# Designing a nanobody against a GNAT acetyltransferase

The starting design was a nanobody (VHH) directed at a GNAT acetyltransferase domain-containing protein from Propionivibrio. All structures and binding outcomes here were computed, not measured.

Target: MSSPEEIHYSVSARLDAEELGQLLAAAAGSAYTEAMLTRLIEGSTAYVTARAGDRLVGFGRLLSDGAVTAYINNMAVSPDHQDRGIGGRLLDLLVETAGEVKSIYLYTDTADAFYLRHDFRPSEKRLYVRRRDDTSSIDAPQS

Starting nanobody, numbered sequentially along the chain: QVQLQESGGGLVQAGGSLRLSCAASGNISSFGVMGWYRQAPGKEREFVAAIFRSGTTLYADSVKGRFTISRDNAKNTVYLQMNSLKPEDTAVYYCASIGSQYWGQGTQVTVSS

Structure prediction before any mutation:
């Protein structure tokens, strides 16, 4: 690791839909409209951002009732900033943000080793999904 | 129900200091993260600082080095020590339990030049 860049983390700080959309497209191939991104930002219980200078290089969000169930989604790190511990720091901050909630859920199709290292385990229960529009990608955005 | 109450705001000259307090009616040790946000007239609320149960702290770039967040679990209170205050720090400051979405009523900080 040769970059001298300092990474700055914030919790639920101001966040532009456009810059989030660019990060999610680059990191996860996600194609959200600006309206969806605005609603995603406003509707999250909390989210954590990682920035190199002003540039958004990492993101993850939390939906939580504060007691029983929390859900982490849209974990993303910019491709040119991967393997620098940013994803792990985002996840740790989100887990801490969830507090004493009984269970934290997520799903992933490509990042099993990462989540296993952070004390997540596969569930034996099946995930069921209902999609509003089957012309969209079946692969929902997930980090 | 948890209630958060800020105090310690006021009028101060540029270069001065203030210490904000956030007293909680519930047990703040169960909250994952407590934070301070601020909102100047006509602007959106912005992140200032956060402190996690682990002791980890985060700061906005605009306040790093000048502001310090801390907590006292025995007093159920979170603090924001604000040094080297500037007129651009003028805002209503809010305390929050971010993961549980409890917010205080806010305390006004005014920094005169």
């Amino acid at each position: 690791m040769s970059s001298p860049e300092e990474i700055h983390y914030s919790v639920s700080a101001r966040l532009d839909a456009e810059e989030l959309g660019q990060l999610l497209a680059a990191a996860a191939g996600s194609a959200y409209t600006e309206a969806m991104l605005t609603r995603l930002i406003e509707g999250s219980t909390a989210y954590v951002t990682a920035r190199a200078g002003d540039r958004l290089v990492g993101f993850g969000r939390l939906l939580s009732d504060g007691a029983v169930t929390a859900y982490i989604n849209n974990m993303a790190v910019s491709p040119d900033h991967q393997d620098r511990g940013i994803g792990g720091r985002l996840l740790d901050l989100l887990v801490e943000t969830a507090g004493e909630v009984k269970s934290i859920y997520l799903y992933t199709d490509t990042a099993d080793a990462f989540y296993l290292r952070h004390d997540f385990r596969p569930s034996e229960k099946r995930l069921y999904v209902r999609r509003r529009d089957d012309t969209s990608s079946i692969d929902a955005p997930q980090s | 129900q948890v209630q958060l109450q800020e105090s310690g705001g006021g009028l101060v000259q540029a270069g001065g200091s203030l210490r904000l307090s956030c007293a909680a009616s519930g047990n703040i040790s169960s909250f994952g993260v407590m934070g301070w946000y601020r909102q100047a007239p006509g602007k959106e609320r912005e992140f200032v600082a956060a402190i996690f149960r682990s002791g980890t702290t985060l700061y906005a770039d605009s306040v790093k080095g000048r502001f310090t967040i801390s907590r006292d679990n025995a007093k159920n209170t979170v603090y924001l020590q604000m040094n080297s205050l500037k007129p651009e720090d003028t805002a209503v400051y809010y305390c929050a339990s971010i993961g549980s979405q409890y917010w205080g009523q806010g305390t006004q900080v005014t920094v005169s030049s």

The nanobody's framework lay against a target strand, with Y37 hydrogen-bonded to the backbone of V11 and F47 resting on S10, V11 and A13. CDR1 and CDR2 met the target helix carrying L93, E96 and T97, while CDR3 reached target V11 and T45.

Each trial modified the reference, the best design up to that point. Substituted positions always belong to the nanobody.

## Trial 1

The substitutions were G to K at position 32 (CDR1), and R to K at 53 and L to F at 58 (CDR2). G32 had grazed target E96, T97 and G99, R53 had formed a salt bridge with target E100, and L58 had rested on target Y9 and L93.

The variant ranked far lower and had no reliable pose. Added bulk at 32 or 58 may have crowded the interface, but the effects could not be separated.

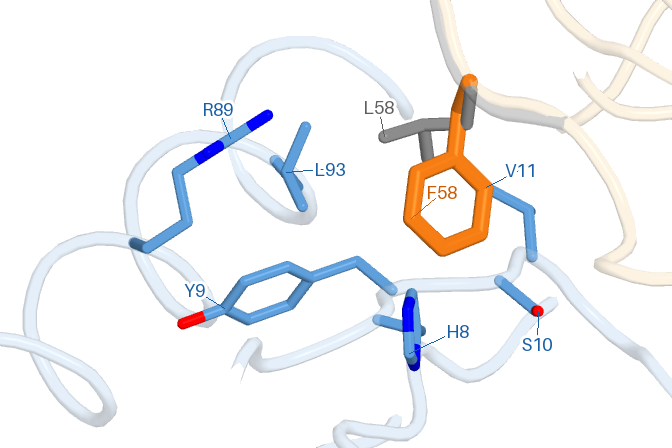
L58F laid onto the earlier pose near target Y9 and L93, with the old side chain gray, the new one orange and target residues blue. Here and below, any dashes link polar atoms that lie close in one sampled model; the text counts only contacts that most of the models share.

## Trial 2

This trial combined A to K at position 50 (CDR2) with I to L at 98 and G to Q at 99 (CDR3). I98 had leaned on target V11, which A50 only brushed; G99 had skimmed target T45 and T97.

The set was predicted to be very harmful, leaving the placement uncertain. Burying lysine beside a hydrophobic valine was one possible cause.

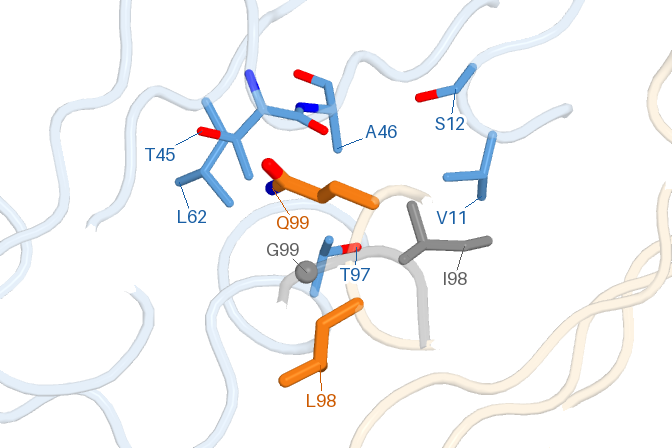
I98L and G99Q laid onto the earlier pose near target V11, T45 and T97.

## Trial 3

Next came A to T at position 50, G to N at 99 and Q to K at 101. A50 and G99 had made only glancing contacts, and Q101, in CDR3, had rested on target T45.

The variant outperformed the reference in silico and replaced it. T50 packed against target V11, N99 hydrogen-bonded to the target's T97 backbone, and K101 kept T45 while bonding to the backbone of target E42 and S44. Nanobody F52 gained target T97, although it and I98 lost V11. The added packing and hydrogen bonds probably helped, but no substitution could be credited alone.

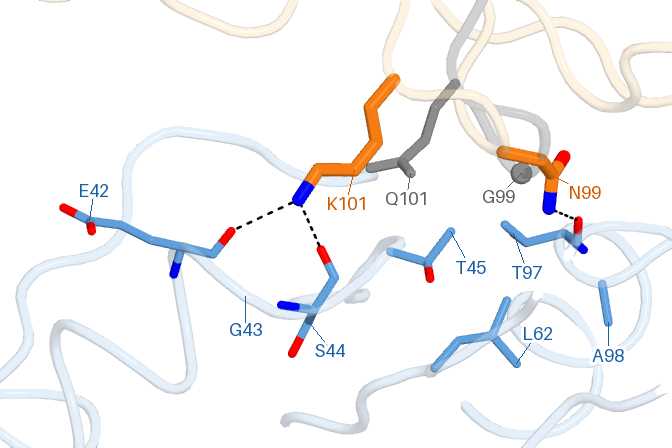
Q101K and G99N with target E42, S44, T45 and T97.

## Trial 4

The same sites changed again: T to W at position 50, N to S at 99 and K to N at 101. The old residues had supplied the V11 packing and backbone bonds just described.

The modelled interaction got much weaker, with no dependable pose. Tryptophan may have been too large, or the shorter polar residues unable to reach their partners.

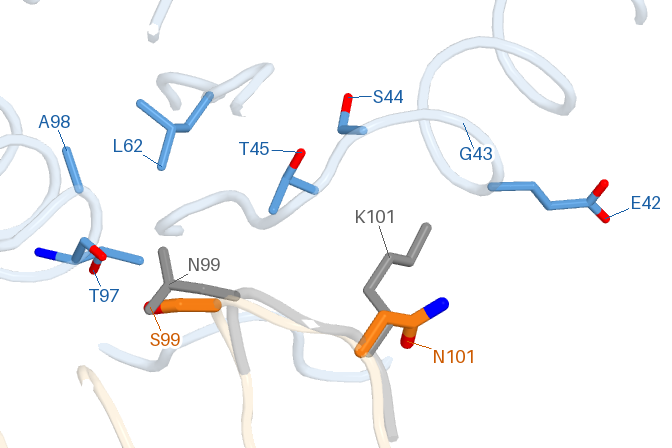
K101N and N99S laid onto the earlier pose near target E42, S44 and T97.

## Trial 5

R to K at position 53 was tried alone. The arginine had lain against target E100 in a salt bridge.

The substitution was predicted to be harmless but no improvement, so the reference stayed. Lysine scarcely reached E100, suggesting that the bridge contributed little.

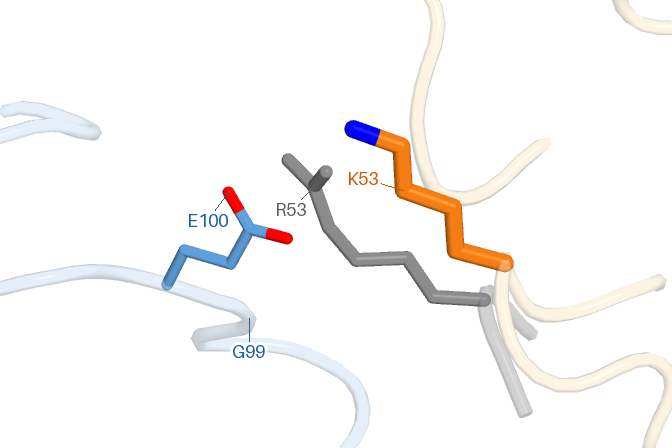
R53K with target G99 and E100.

## Trial 6

In CDR1, V to P at position 33 replaced a residue that sat against target T97.

This variant ranked higher and became the reference. Proline kept that contact, nanobody F52 and I98 regained target V11, and N99 picked up target T45. The rigid ring may have settled the loop and its neighbours.

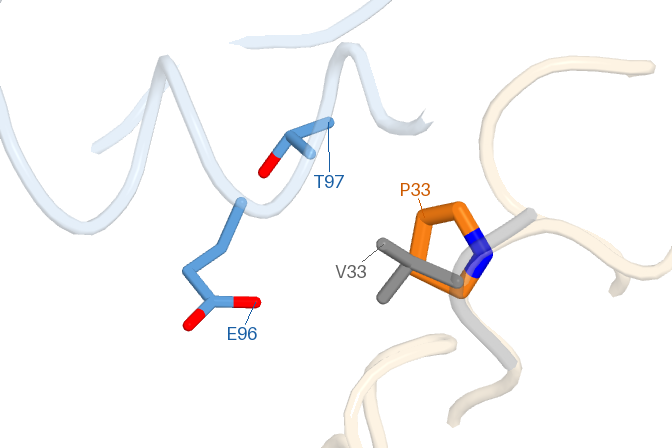
V33P with target E96 and T97.

## Trial 7

The substitution was F to L at position 52 in CDR2. The phenyl ring had spanned target V11, L93, E96 and T97.

The variant was expected to be a much weaker binder and could not be placed reliably. Leucine, though hydrophobic, probably lacked the breadth to cover this patch.

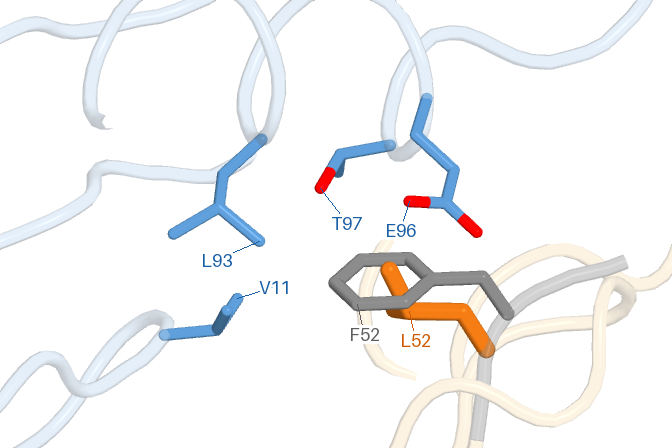
F52L with target V11, L93, E96 and T97.

## Trial 8

T to S at position 50 removed a methyl group from a residue nestled against target V11.

The variant underperformed in silico. Serine made only faint contact with V11, and nanobody N99 shifted its packing from target T45 to T97. Threonine's methyl likely filled a small gap beside the valine.

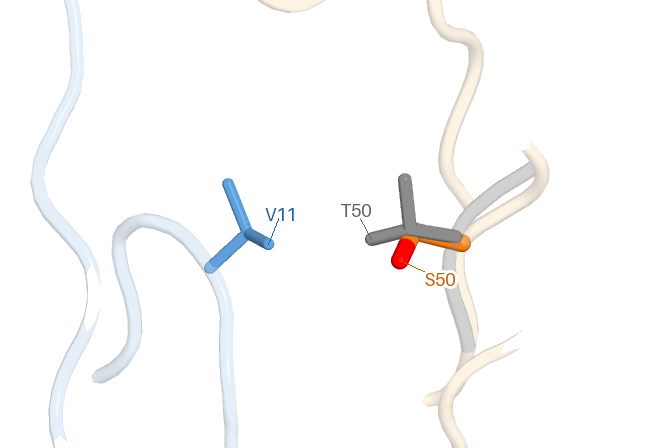
T50S with target V11.

## Trial 9

Y to R at position 59 changed a CDR2 residue that just grazed target Y9.

The ranking hardly moved, and the reference was kept. Arginine found no lasting partner, and a hydrogen bond from nanobody T56 to target E96 disappeared. Position 59 seemed peripheral.

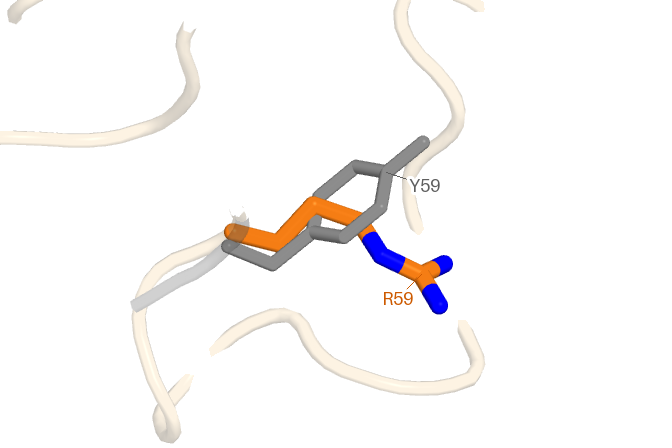
Y59R, with no target residue close enough to draw.

## Trial 10

Next door, L to P at position 58 replaced a side chain lying across target Y9, S10 and L93.

Proline was predicted to be severely harmful, and no convincing pose emerged. It may have removed hydrophobic packing, distorted the nanobody's strand, or both.

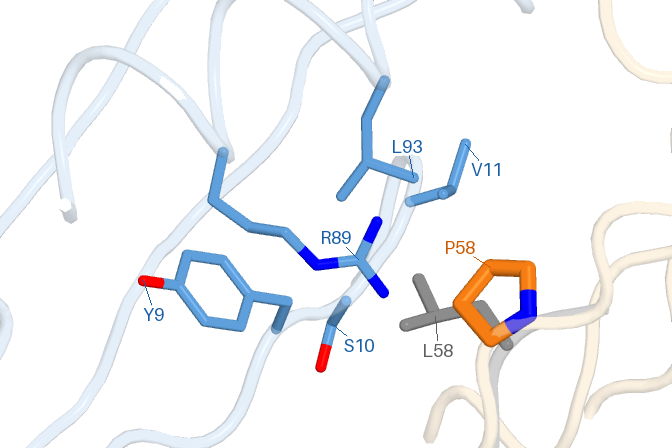
L58P with target Y9, S10 and L93.

## Trial 11

K to I at position 101 exchanged the residue that bonded to the target's E42 and S44 backbone and rested on T45.

The modelled interaction got far weaker. Isoleucine held no steady contact, and nanobody F52, T56 and N99 lost contacts with target V11, E96 and T45, respectively. A short nonpolar side chain presumably could not replace a long hydrogen-bond donor.

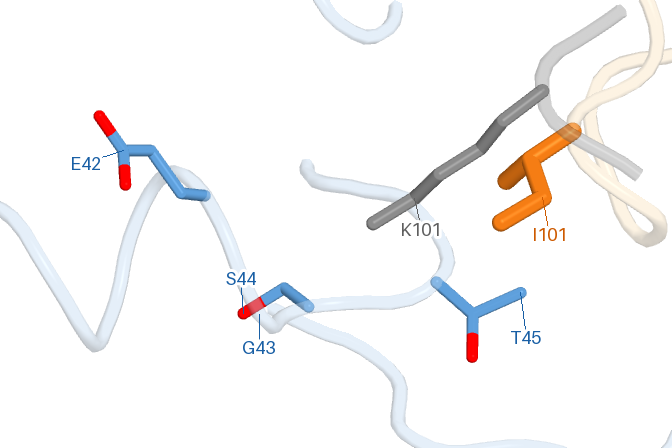
K101I with target E42, S44 and T45.

## Trial 12

The substitution was S to P at position 100 in CDR3, where serine had no persistent target contact.

Expected to be a stronger binder, the variant became the reference. Proline settled against target G66, and nanobody N99 gained hydrogen bonds to target S64 and the backbone of G66 and A98. Meanwhile F52 lost target V11, and K101 its bond to target E42. Proline may have held CDR3 in a shape that presented N99 better.

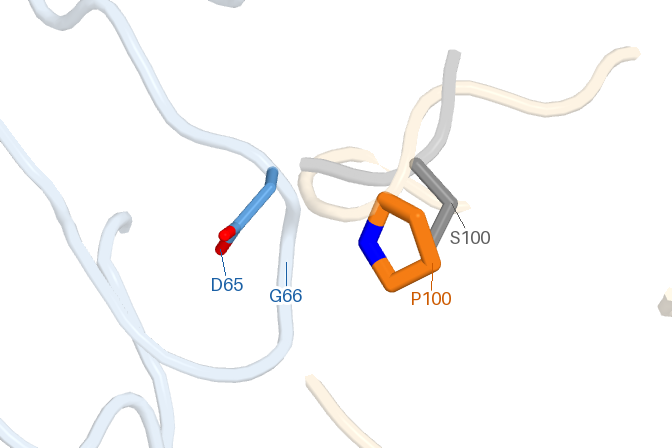
S100P with target D65 and G66, the old binder laid onto the new pose.

## Trial 13

R to A at position 53 truncated the salt-bridge partner of target E100.

The variant ranked about level and was not carried forward. Alanine made no stable contact. As with lysine, the bridge appeared dispensable, perhaps because water competed for the charges.

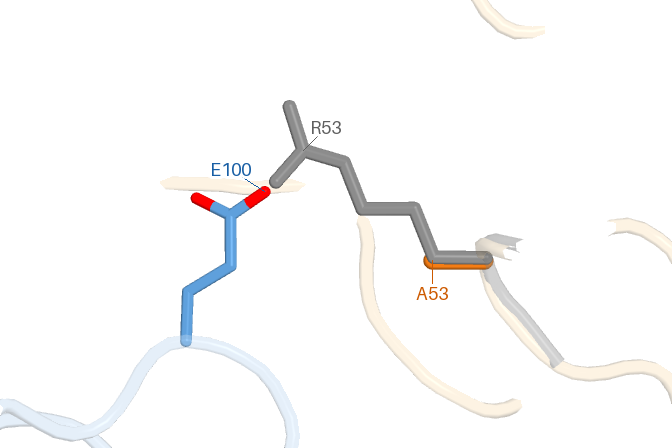
R53A with target E100.

## Trial 14

P to K at position 33 replaced the ring resting on target T97.

This variant underperformed badly in silico and lacked a trustworthy pose. Since valine and proline had both fitted, the site probably needed something compact and nonpolar.

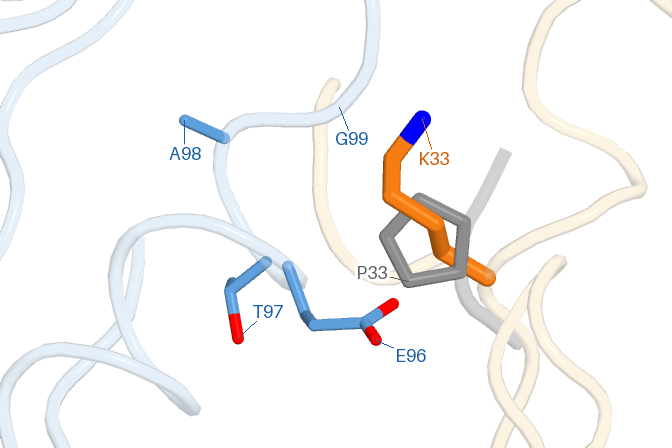
P33K with target E96, T97, A98 and G99.

## Trial 15

This trial joined S to T at position 54 (CDR2), L to A at 58 and I to W at 98. S54 had hydrogen-bonded to target E96, L58 had covered target Y9 and L93, and I98 had met target V11.

The combination ranked far lower, its pose unresolved. A cavity at 58 or crowding at 98 was plausible, but neither was isolated.

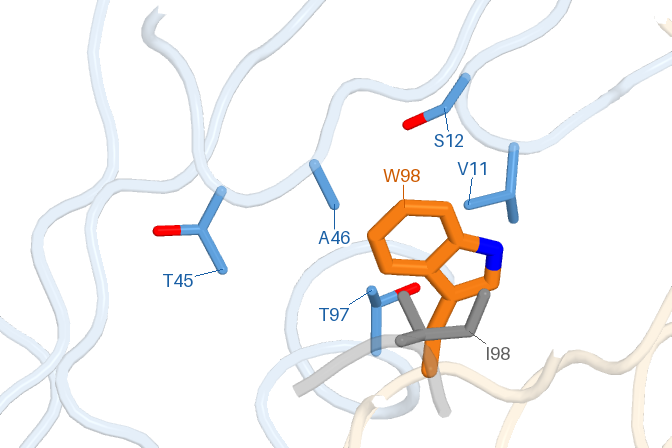
I98W with target V11, T45 and T97.

## Trial 16

F to K at position 52 replaced the ring covering target L93, E96 and T97.

The change was predicted to be strongly harmful. Lysine formed a salt bridge with E96 but left L93 and T97. Nanobody I98 gained target T97, while R53, S54 and L58 lost their links to target E100, E96 and Y9, respectively. An ion pair apparently could not make up for the aromatic packing.

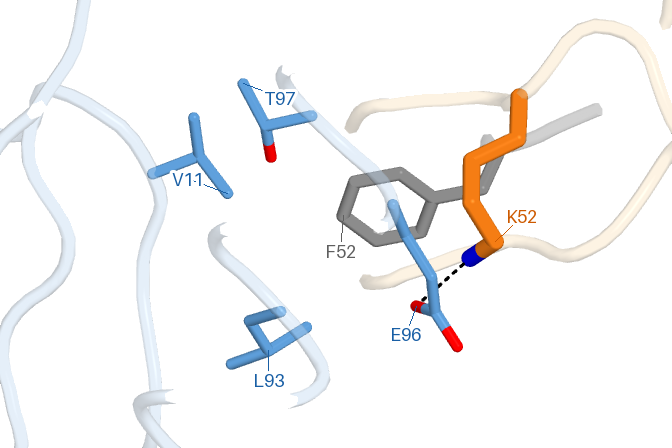
F52K with target V11, L93, E96 and T97.

## The final design and the target's preferences

The best design came from trial 12 and carried V33P, A50T, G99N, S100P and Q101K. It ranked far higher than the start, with a confidently predicted interface.

Final nanobody: QVQLQESGGGLVQAGGSLRLSCAASGNISSFGPMGWYRQAPGKEREFVATIFRSGTTLYADSVKGRFTISRDNAKNTVYLQMNSLKPEDTAVYYCASINPKYWGQGTQVTVSS

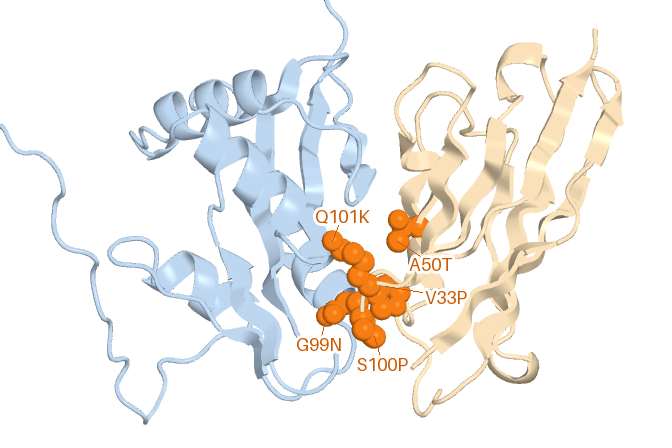
The final complex, with the target pale blue, the nanobody pale orange and side chains that differ from the start as orange spheres.

The predictions favored close, largely nonpolar packing between the target's strand and helix: a compact proline at nanobody position 33, threonine at 50, an aromatic ring at 52 and leucine at 58. Framework Y37 and F47, along with I98, also met target V11, though none was tested alone.

In CDR3, they favored proline at 100 between donors able to reach the target backbone: lysine at 101 and asparagine at 99, the latter never varied alone. Positions 53 and 59 tolerated the changes tried. The predictions argued against lysine at 33 or 52, leucine at 52, serine at 50, proline at 58 and isoleucine at 101.